The target is a PaaI family thioesterase from Alphaproteobacteria: MELLAKAAAEGRAVDVAALMAAVPYCEFLGLRASLRGEEVVLEMPFDPKLVGNPIIPALHGGVIGSLLETAAIAQAIWSTRAVKIPKPVDFTVDYLRTGRAVTTFAKAKLARQGRRVVNVHAELWQEDEGRPIAALRGHFLLAS

The starting design is a minibinder of 67 residues: MFFILPFNKGNHLYASVFVTDDDGNPTTAVVKLTDDDRDRHRYRVTVTLEIDGNRVTIRDISAERIR

Co-folded model of the target and the binder:
Amino acid sequence: MELLAKAAAEGRAVDVAALMAAVPYCEFLGLRASLRGEEVVLEMPFDPKLVGNPIIPALHGGVIGSLLETAAIAQAIWSTRAVKIPKPVDFTVDYLRTGRAVTTFAKAKLARQGRRVVNVHAELWQEDEGRPIAALRGHFLLAS
Amino acid sequence: MFFILPFNKGNHLYASVFVTDDDGNPTTAVVKLTDDDRDRHRYRVTVTLEIDGNRVTIRDISAERIR
Repeated sequence: MELLAKAAAEGRAVDVAALMAAVPYCEFLGLRASLRGEEVVLEMPFDPKLVGNPIIPALHGGVIGSLLETAAIAQAIWSTRAVKIPKPVDFTVDYLRTGRAVTTFAKAKLARQGRRVVNVHAELWQEDEGRPIAALRGHFLLAS
Repeated sequence: MFFILPFNKGNHLYASVFVTDDDGNPTTAVVKLTDDDRDRHRYRVTVTLEIDGNRVTIRDISAERIR
């Protein structure tokens, strides 16, 4: 958050490095971020610490939710040039398929942008972006 | 920040939802899917939060199967 506020005070646009530094789960999850146009795409390389069920193996269900939230927040910050982390006020998470012990990707989009609230949709996928393993939709408060 | 943890008890699926405020204080709720299905796929959890300054609480939580 300090890096985002500093960039705004200096009149600089938020860059990807400042974005990743501002969101605490990014380091724990081992995330990499890239831009696909105006779309922030997050990559979560597999790490054994992310496994919930080691027998299958399968990603921890909490990791799936955390990655969805991170993608939504990252896209909201990027798209609105927010200097504070948007806060969820409501959200719906769909668990569609087992998250396998492989690299996982995330993206989000702003379905609607108001002055104080954004509606964000996020998805996770592994091998096929057209077959997401989980999805989120929610409203996030833009703090002033 | 939120964290959703599925778990089984008996023949039912539950979800624990944890939400932390800006100070790191957690609030939690648990919701039960009412069917007799323990499958951890194709389900949906919906949460509505109440925000009062820096404090966050869970106002409503529900869960359902996805058809």

The site centres on a target strand running through V89, F91, V93 and Y95 and leading into a loop that holds R97 and T98. Beside it lie the target's helical residues G62, G65 and E69 and loop residues Y25 and H60. The binder's fourth strand pairs with the target strand through backbone hydrogen bonds, while its first strand reaches across to the helix.

Every structure and outcome here is a computed prediction, and none comes from an assay. Each variant mutates the best binder so far, called the baseline, and is judged against it.

What does H41->E do in a binder loop where the histidine rests against target R97 and T98 and hydrogen bonds to T98? The variant is predicted to bind more tightly and becomes the baseline. Glutamate keeps the hydrogen bonds and the contact with target R97, and binder M1 picks up target I73. A negative side chain plausibly suits the neighbourhood of an arginine, although no salt bridge appears.

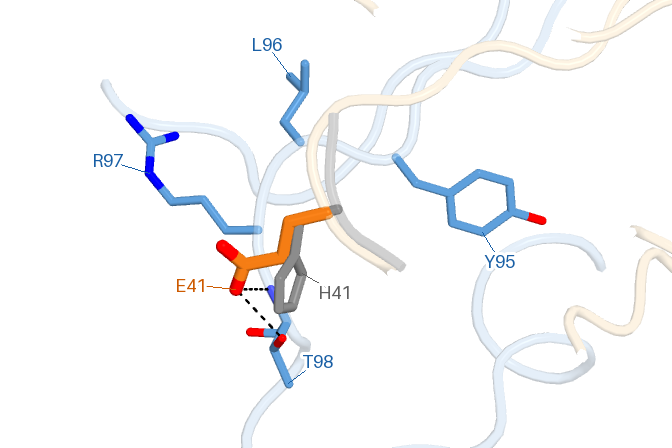
H41->E beside target Y95, R97 and T98, with the old side chain in gray, the new one in orange and target residues in blue. These views use one predicted model apiece and draw its polar contacts as dashes; the description keeps to bonds found in a majority of the models.

How does the binder respond to F3->V with V47->H, given that F3 lies against target H60 and G62, and V47 meets target F91 with both backbone and side chain? It is predicted to bind far more weakly, and the complex cannot be modelled reliably. A polar histidine may sit badly against target F91, but the smaller side chain at binder position 3 could share the blame.

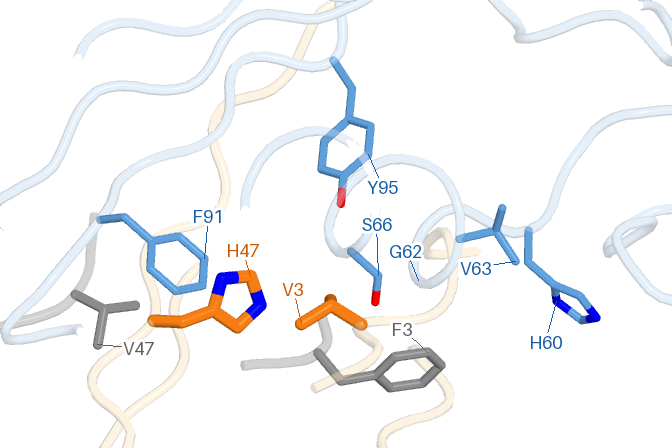
F3->V and V47->H, with target H60, G62 and F91.

Binder I4 touches target V93 and Y95 and makes a backbone hydrogen bond to G62, while binder E41 engages target R97 and T98. What comes of I4->Y together with E41->M? The result is a much poorer predicted binder, with no dependable placement on the target. Tyrosine may be too large for the isoleucine's space, and methionine gives up a polar group, but the two effects cannot be separated.

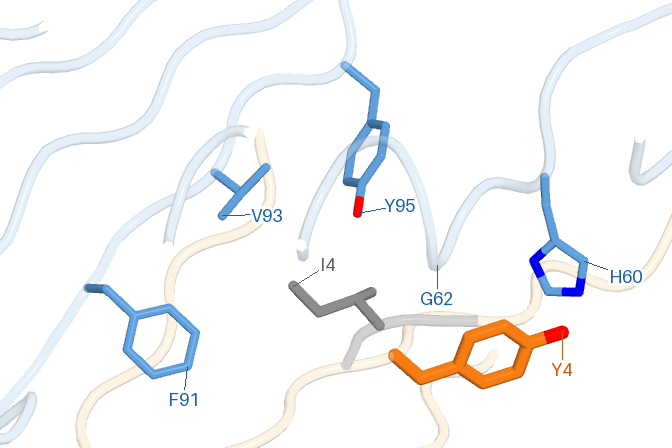
I4->Y laid onto the earlier design's pose, near target G62, V93 and Y95.

Binder F2 nestles among target G65, E69, F91, V93 and L136, sharing V93 with binder I4. What happens with F2->W and I4->R? Predicted binding is far weaker, and the binder's position is too uncertain for its contacts to be read. A larger ring and a new charge both arrive at a largely nonpolar patch, and either could disrupt it.

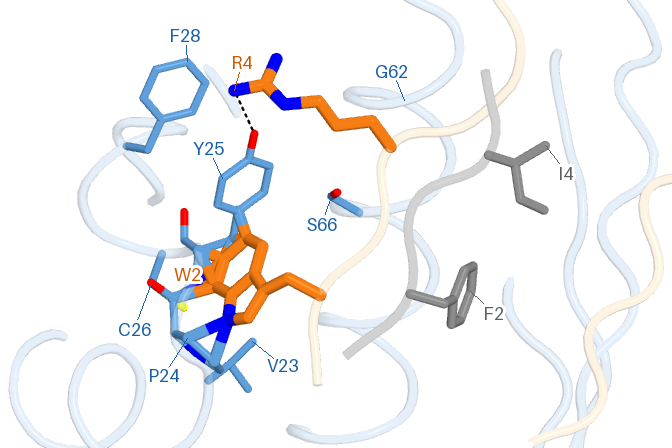
F2->W and I4->R, with target P24, Y25, F28, G62 and S66.

What if F3->N and L5->H put polar groups where F3 leans on target H60 and G62 and L5 only grazes H60? Predicted binding is about the same, and the baseline stays. Binder N3 still meets target G62, while H5 has no lasting contact. Neither hydrophobic side chain seems essential, which casts more suspicion on V47->H in the earlier pair.

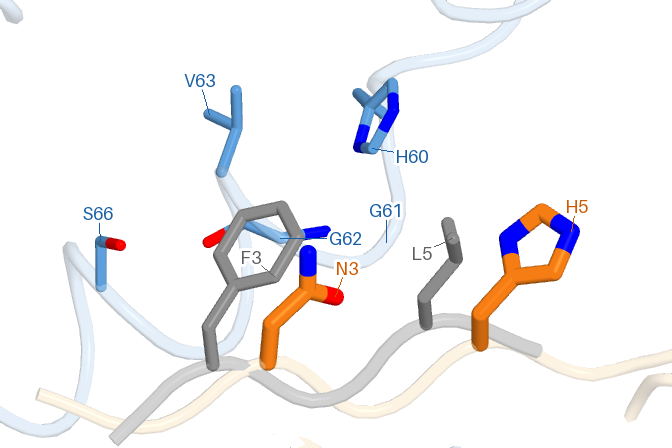
F3->N and L5->H near target H60, G61 and G62.

At the binder's tip, M1 lies against target P24, Y25, E69 and I73. How does M1->V fare? This variant is predicted to bind more weakly. Valine retains the other partners but loses target I73, while new contacts form from binder R42 to target L96 and from binder I51 to target V89. The long, flexible methionine probably fills this spot better than a short, branched residue.

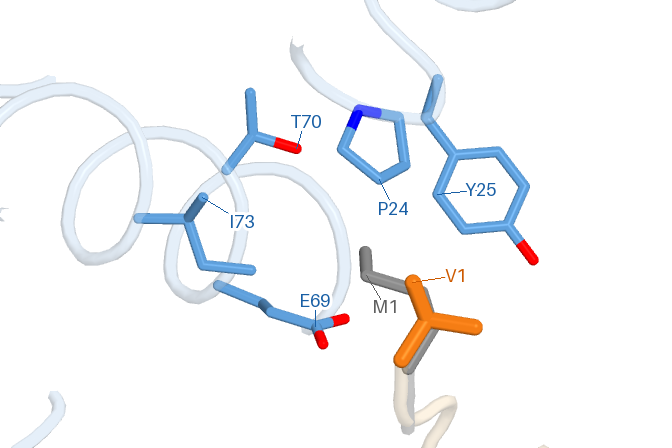
M1->V among target P24, Y25, E69 and I73.

What follows from E41->N with Y43->P, where E41 contacts target R97 and T98, and Y43 both rests on target Y95 and pairs with its backbone? The variant is a poorer predicted binder. Proline keeps both kinds of contact, but N41 leaves the target loop and merely brushes Y95. Binder R42 loses its backbone bond to target Y95, and binder F2 loses target G65 and V93, though some contacts form elsewhere. Proline may distort the strand, or asparagine may loosen the loop before it.

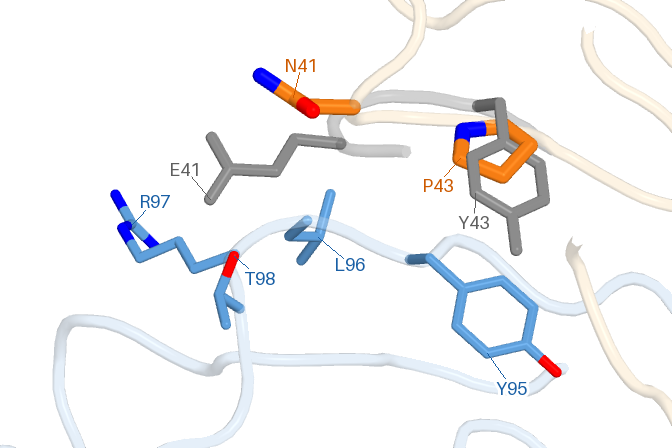
Y43->P and E41->N beside target Y95, L96, R97 and T98.

Binder R42 pairs with the backbone of target Y95, and binder V47 pairs with and lies against target F91. What do the aromatic rings of R42->W and V47->F bring? They give a far poorer predicted binder, for which no trustworthy arrangement emerges. Added bulk could keep the two strands from lying together, though either mutation might be responsible.

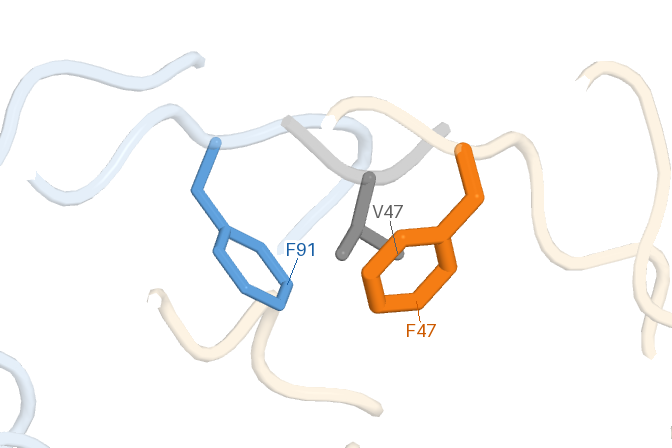
V47->F laid onto the earlier design's pose, next to target F91.

Binder R40 sits in a loop and has no stable contact with the target. Does R40->P make a difference? It does: the variant is predicted to bind more weakly. Proline makes no lasting contact either, yet binder E41, F3 and I4 lose their packing against target R97, H60 and Y95, respectively. By restricting the backbone, proline may change how the loop presents the residues that do touch.

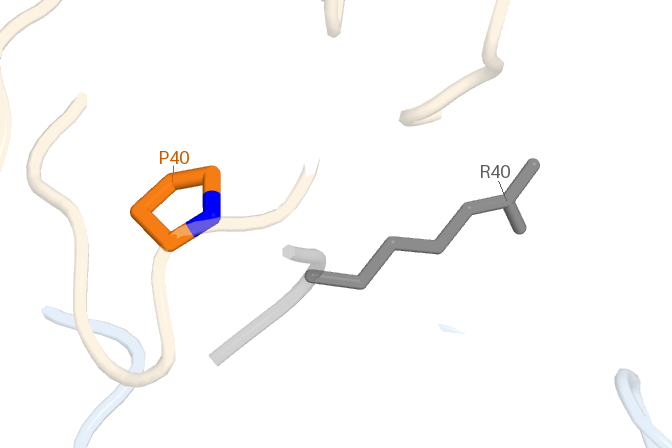
R40->P with the old binder laid onto the new pose and no target residue near enough to draw.

What is the effect of E41->T with T46->Q, when E41 touches target R97 and hydrogen bonds to T98, and binder T46 hydrogen bonds to target T92? The variant is a better predicted binder, and both mutations pass into the baseline. T41 rests against target R97 and T98, while Q46 only skims target F91 and T92. The old hydrogen bonds at both positions are gone, so they appear dispensable. A compact threonine may fit the target loop well, but neither mutation can be credited alone.

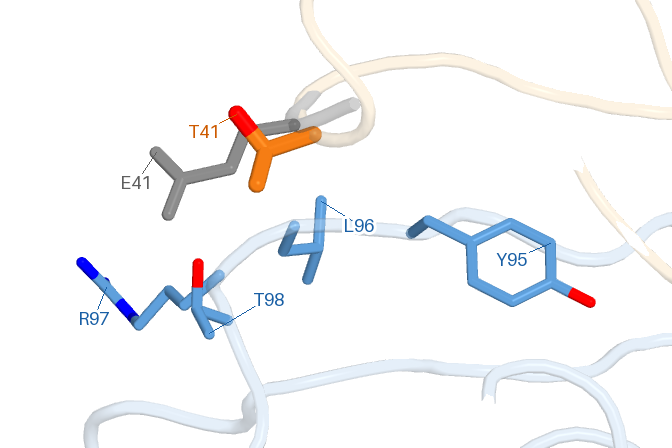
E41->T beside target Y95, R97 and T98.

In this baseline, binder I4 lies against target V93 and Y95. What does its isomer do, in I4->L? Predicted binding becomes much weaker. Leucine leaves those residues and only grazes target G62, and binder F2 loses target G65 and V93. Since size and hydrophobicity hardly change, shape is the likely cause: isoleucine branches next to the backbone, which favors a strand and may help seat this whole segment.

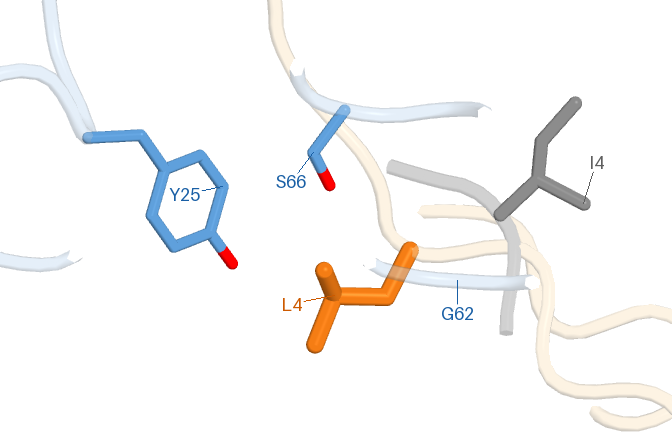
I4->L with the old binder laid onto the new pose, near target Y25, G62 and S66.

Binder R42 meets target Y95 through backbone hydrogen bonding. How does R42->Y turn out? It makes a far poorer predicted binder. The backbone bond survives and binder P6 gains target Y95, but binder Y43 loses its packing there, binder I4 loses target V93, and the salt bridge from binder D22 to target K87 disappears. Such scattered changes suggest that the binder shifts, although the local contacts do not show why.

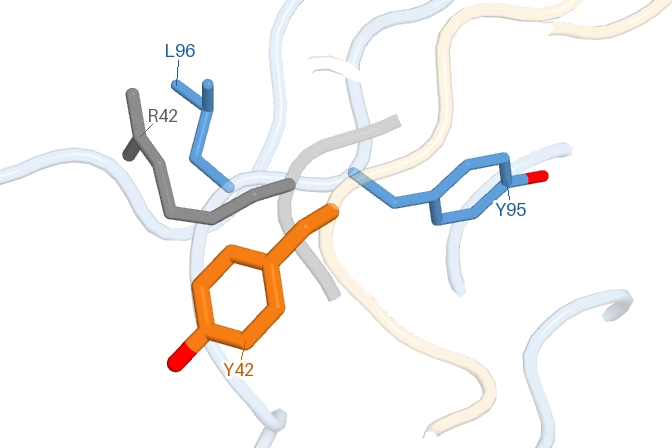
R42->Y next to target Y95 and L96.

Binder R44 lies over target T92 and D94, forming a salt bridge with D94 while close to the like charge of target R137. What does R44->H change? Predicted binding holds level, so the baseline keeps arginine. Histidine still covers target T92 and D94, without the salt bridge or the close pairing of positive charges. The lost attraction and the relieved repulsion may roughly cancel.

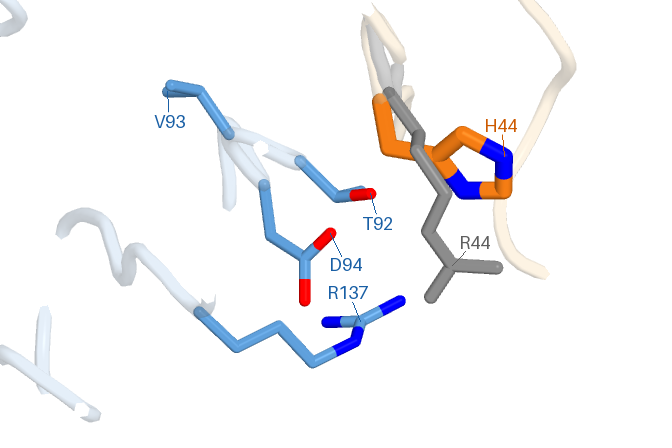
R44->H with target T92, D94 and R137.

What happens when F2->M puts a flexible chain in place of the ring that touches target G65, E69, F91, V93 and L136? The variant is predicted to bind far more weakly. Methionine keeps target G65, E69 and F91, along with the hydrogen bond from its backbone to E69, but no longer reaches V93 or L136. It may fit this hollow awkwardly, though the missing contacts need not be the cause.

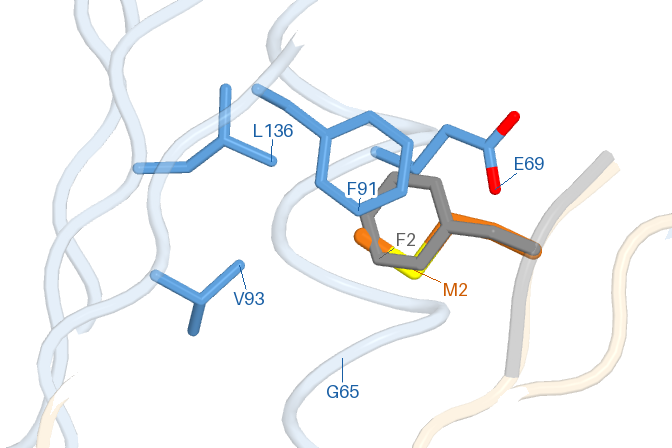
F2->M among target G65, E69, F91, V93 and L136.

How about F2->V in that same hollow, combined with R44->M, which replaces the arginine lying over target T92 and D94? Predicted binding is essentially unchanged, and neither mutation is kept. Valine retains just target F91 and the hydrogen bond to E69, and methionine covers target T92 and D94. Binder I4 loses target V93 and Y95, binder M1 loses target E69, and binder P6 gains target G61. The contacts do not explain why this pair fares so much better than F2->M. Valine's preference for strands may help, or R44->M may offset a loss.

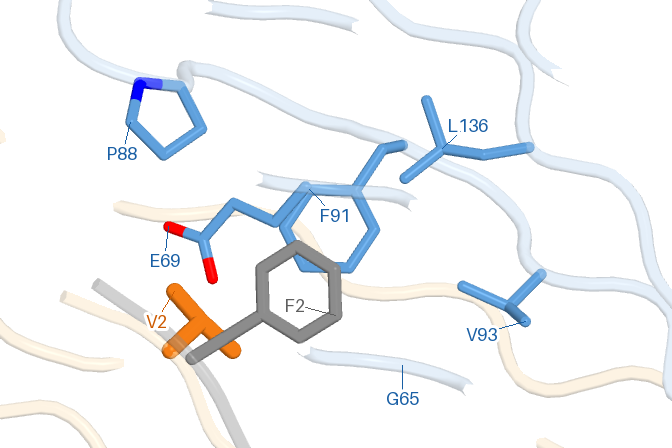
F2->V with target E69, F91, V93 and L136.

Binder L49 sits against target P88, V89 and F91 and pairs with the backbone of V89. What does L49->E do there? The variant is a much poorer predicted binder and cannot be placed on the target with any certainty. Burying a carboxylate against these nonpolar residues is probably costly, since it must give up its surrounding water.

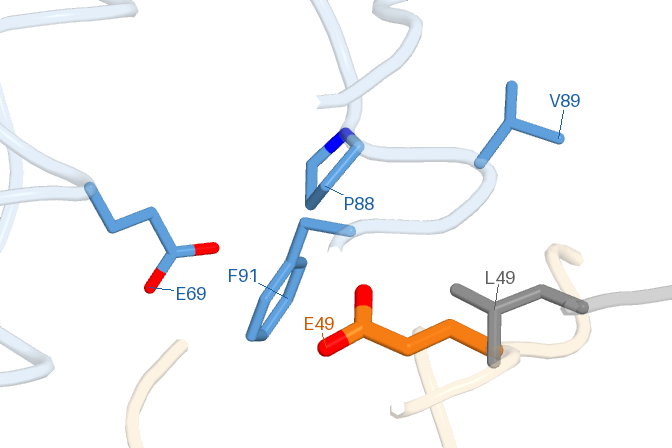
L49->E with target E69, P88, V89 and F91.

And what of L49->I, which replaces the same leucine against target P88, V89 and F91? It is predicted to bind about as tightly as the baseline, which keeps leucine. Isoleucine preserves those contacts and the backbone bond, while binder P6 gains target G61 and binder I4 loses target Y95. Hydrophobic character seems to matter more here than exact branching, in contrast to binder position 4.

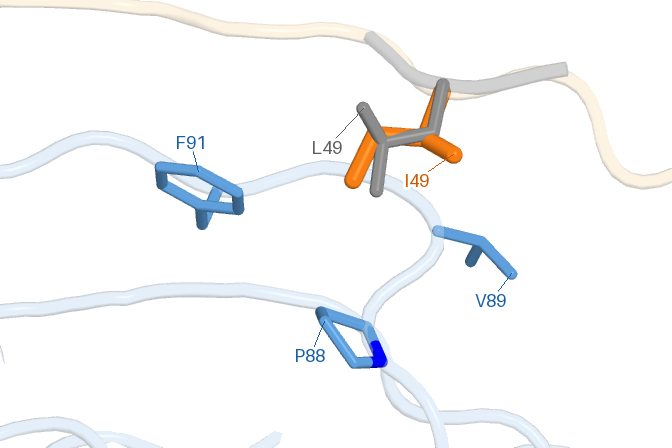
L49->I against target P88, V89 and F91.

Binder F3 now rests only on target G62. Where does F3->Q leave the design? Predicted binding shows no real change, and the baseline stands. Glutamine makes just glancing contact with target G62 and S66. As with the earlier asparagine, the ring at this position appears to contribute little.

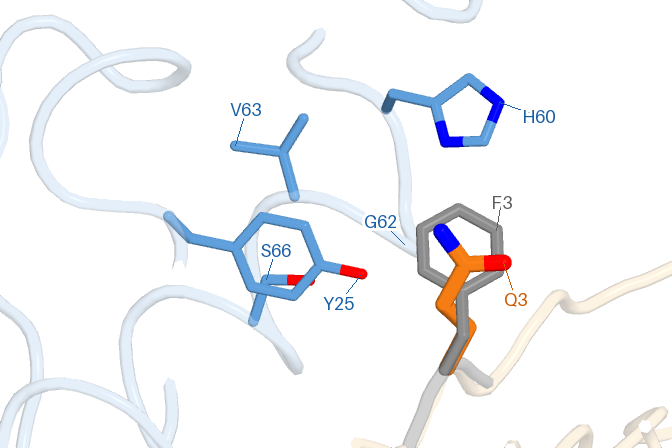
F3->Q near target H60, G62 and S66.

The best design overall, a better predicted binder than the start, carries H41->T (by way of glutamate) and T46->Q: MFFILPFNKGNHLYASVFVTDDDGNPTTAVVKLTDDDRDRTRYRVQVTLEIDGNRVTIRDISAERIR

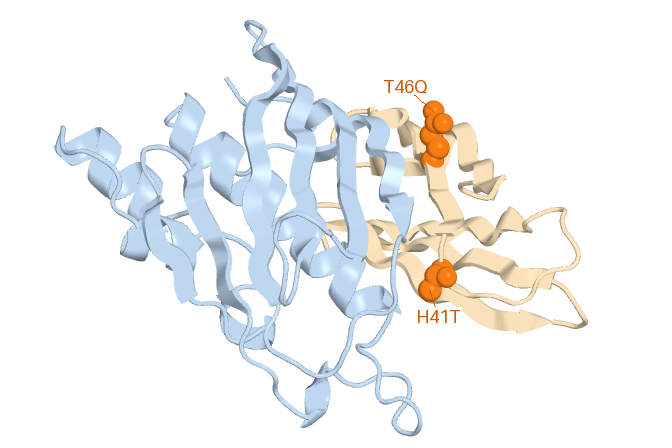
The whole final complex, with the target in pale blue, the binder in pale orange and the side chains that differ from the start as orange spheres.

The predictions favor a binder that pairs a strand with the target's own. In the confidently modelled final interface, binder R42, Y43, V45, V47 and L49 make backbone bonds along target Y95, V93, F91 and V89, and binder D22 forms a salt bridge with target K87. Along that binder strand, the favored side chains are leucine or isoleucine at 49, arginine over an aromatic at 42, and probably valine at 47, which is only ever changed alongside another position.

On the binder's first strand, the predictions favor methionine over valine at 1, isoleucine at 4 and phenylalanine over methionine at 2, where valine is tolerated in company with R44->M. Facing target R97 and T98, binder position 41 does well with glutamate, and better with threonine when Q46 accompanies it. Binder positions 3, 5 and 44 leave room for variation. The changes to avoid, for the sake of predicted binding, are a negative charge at 49, even a close substitute at 4, proline at 40 and possibly 43, and bulky rings at 42 and probably 47.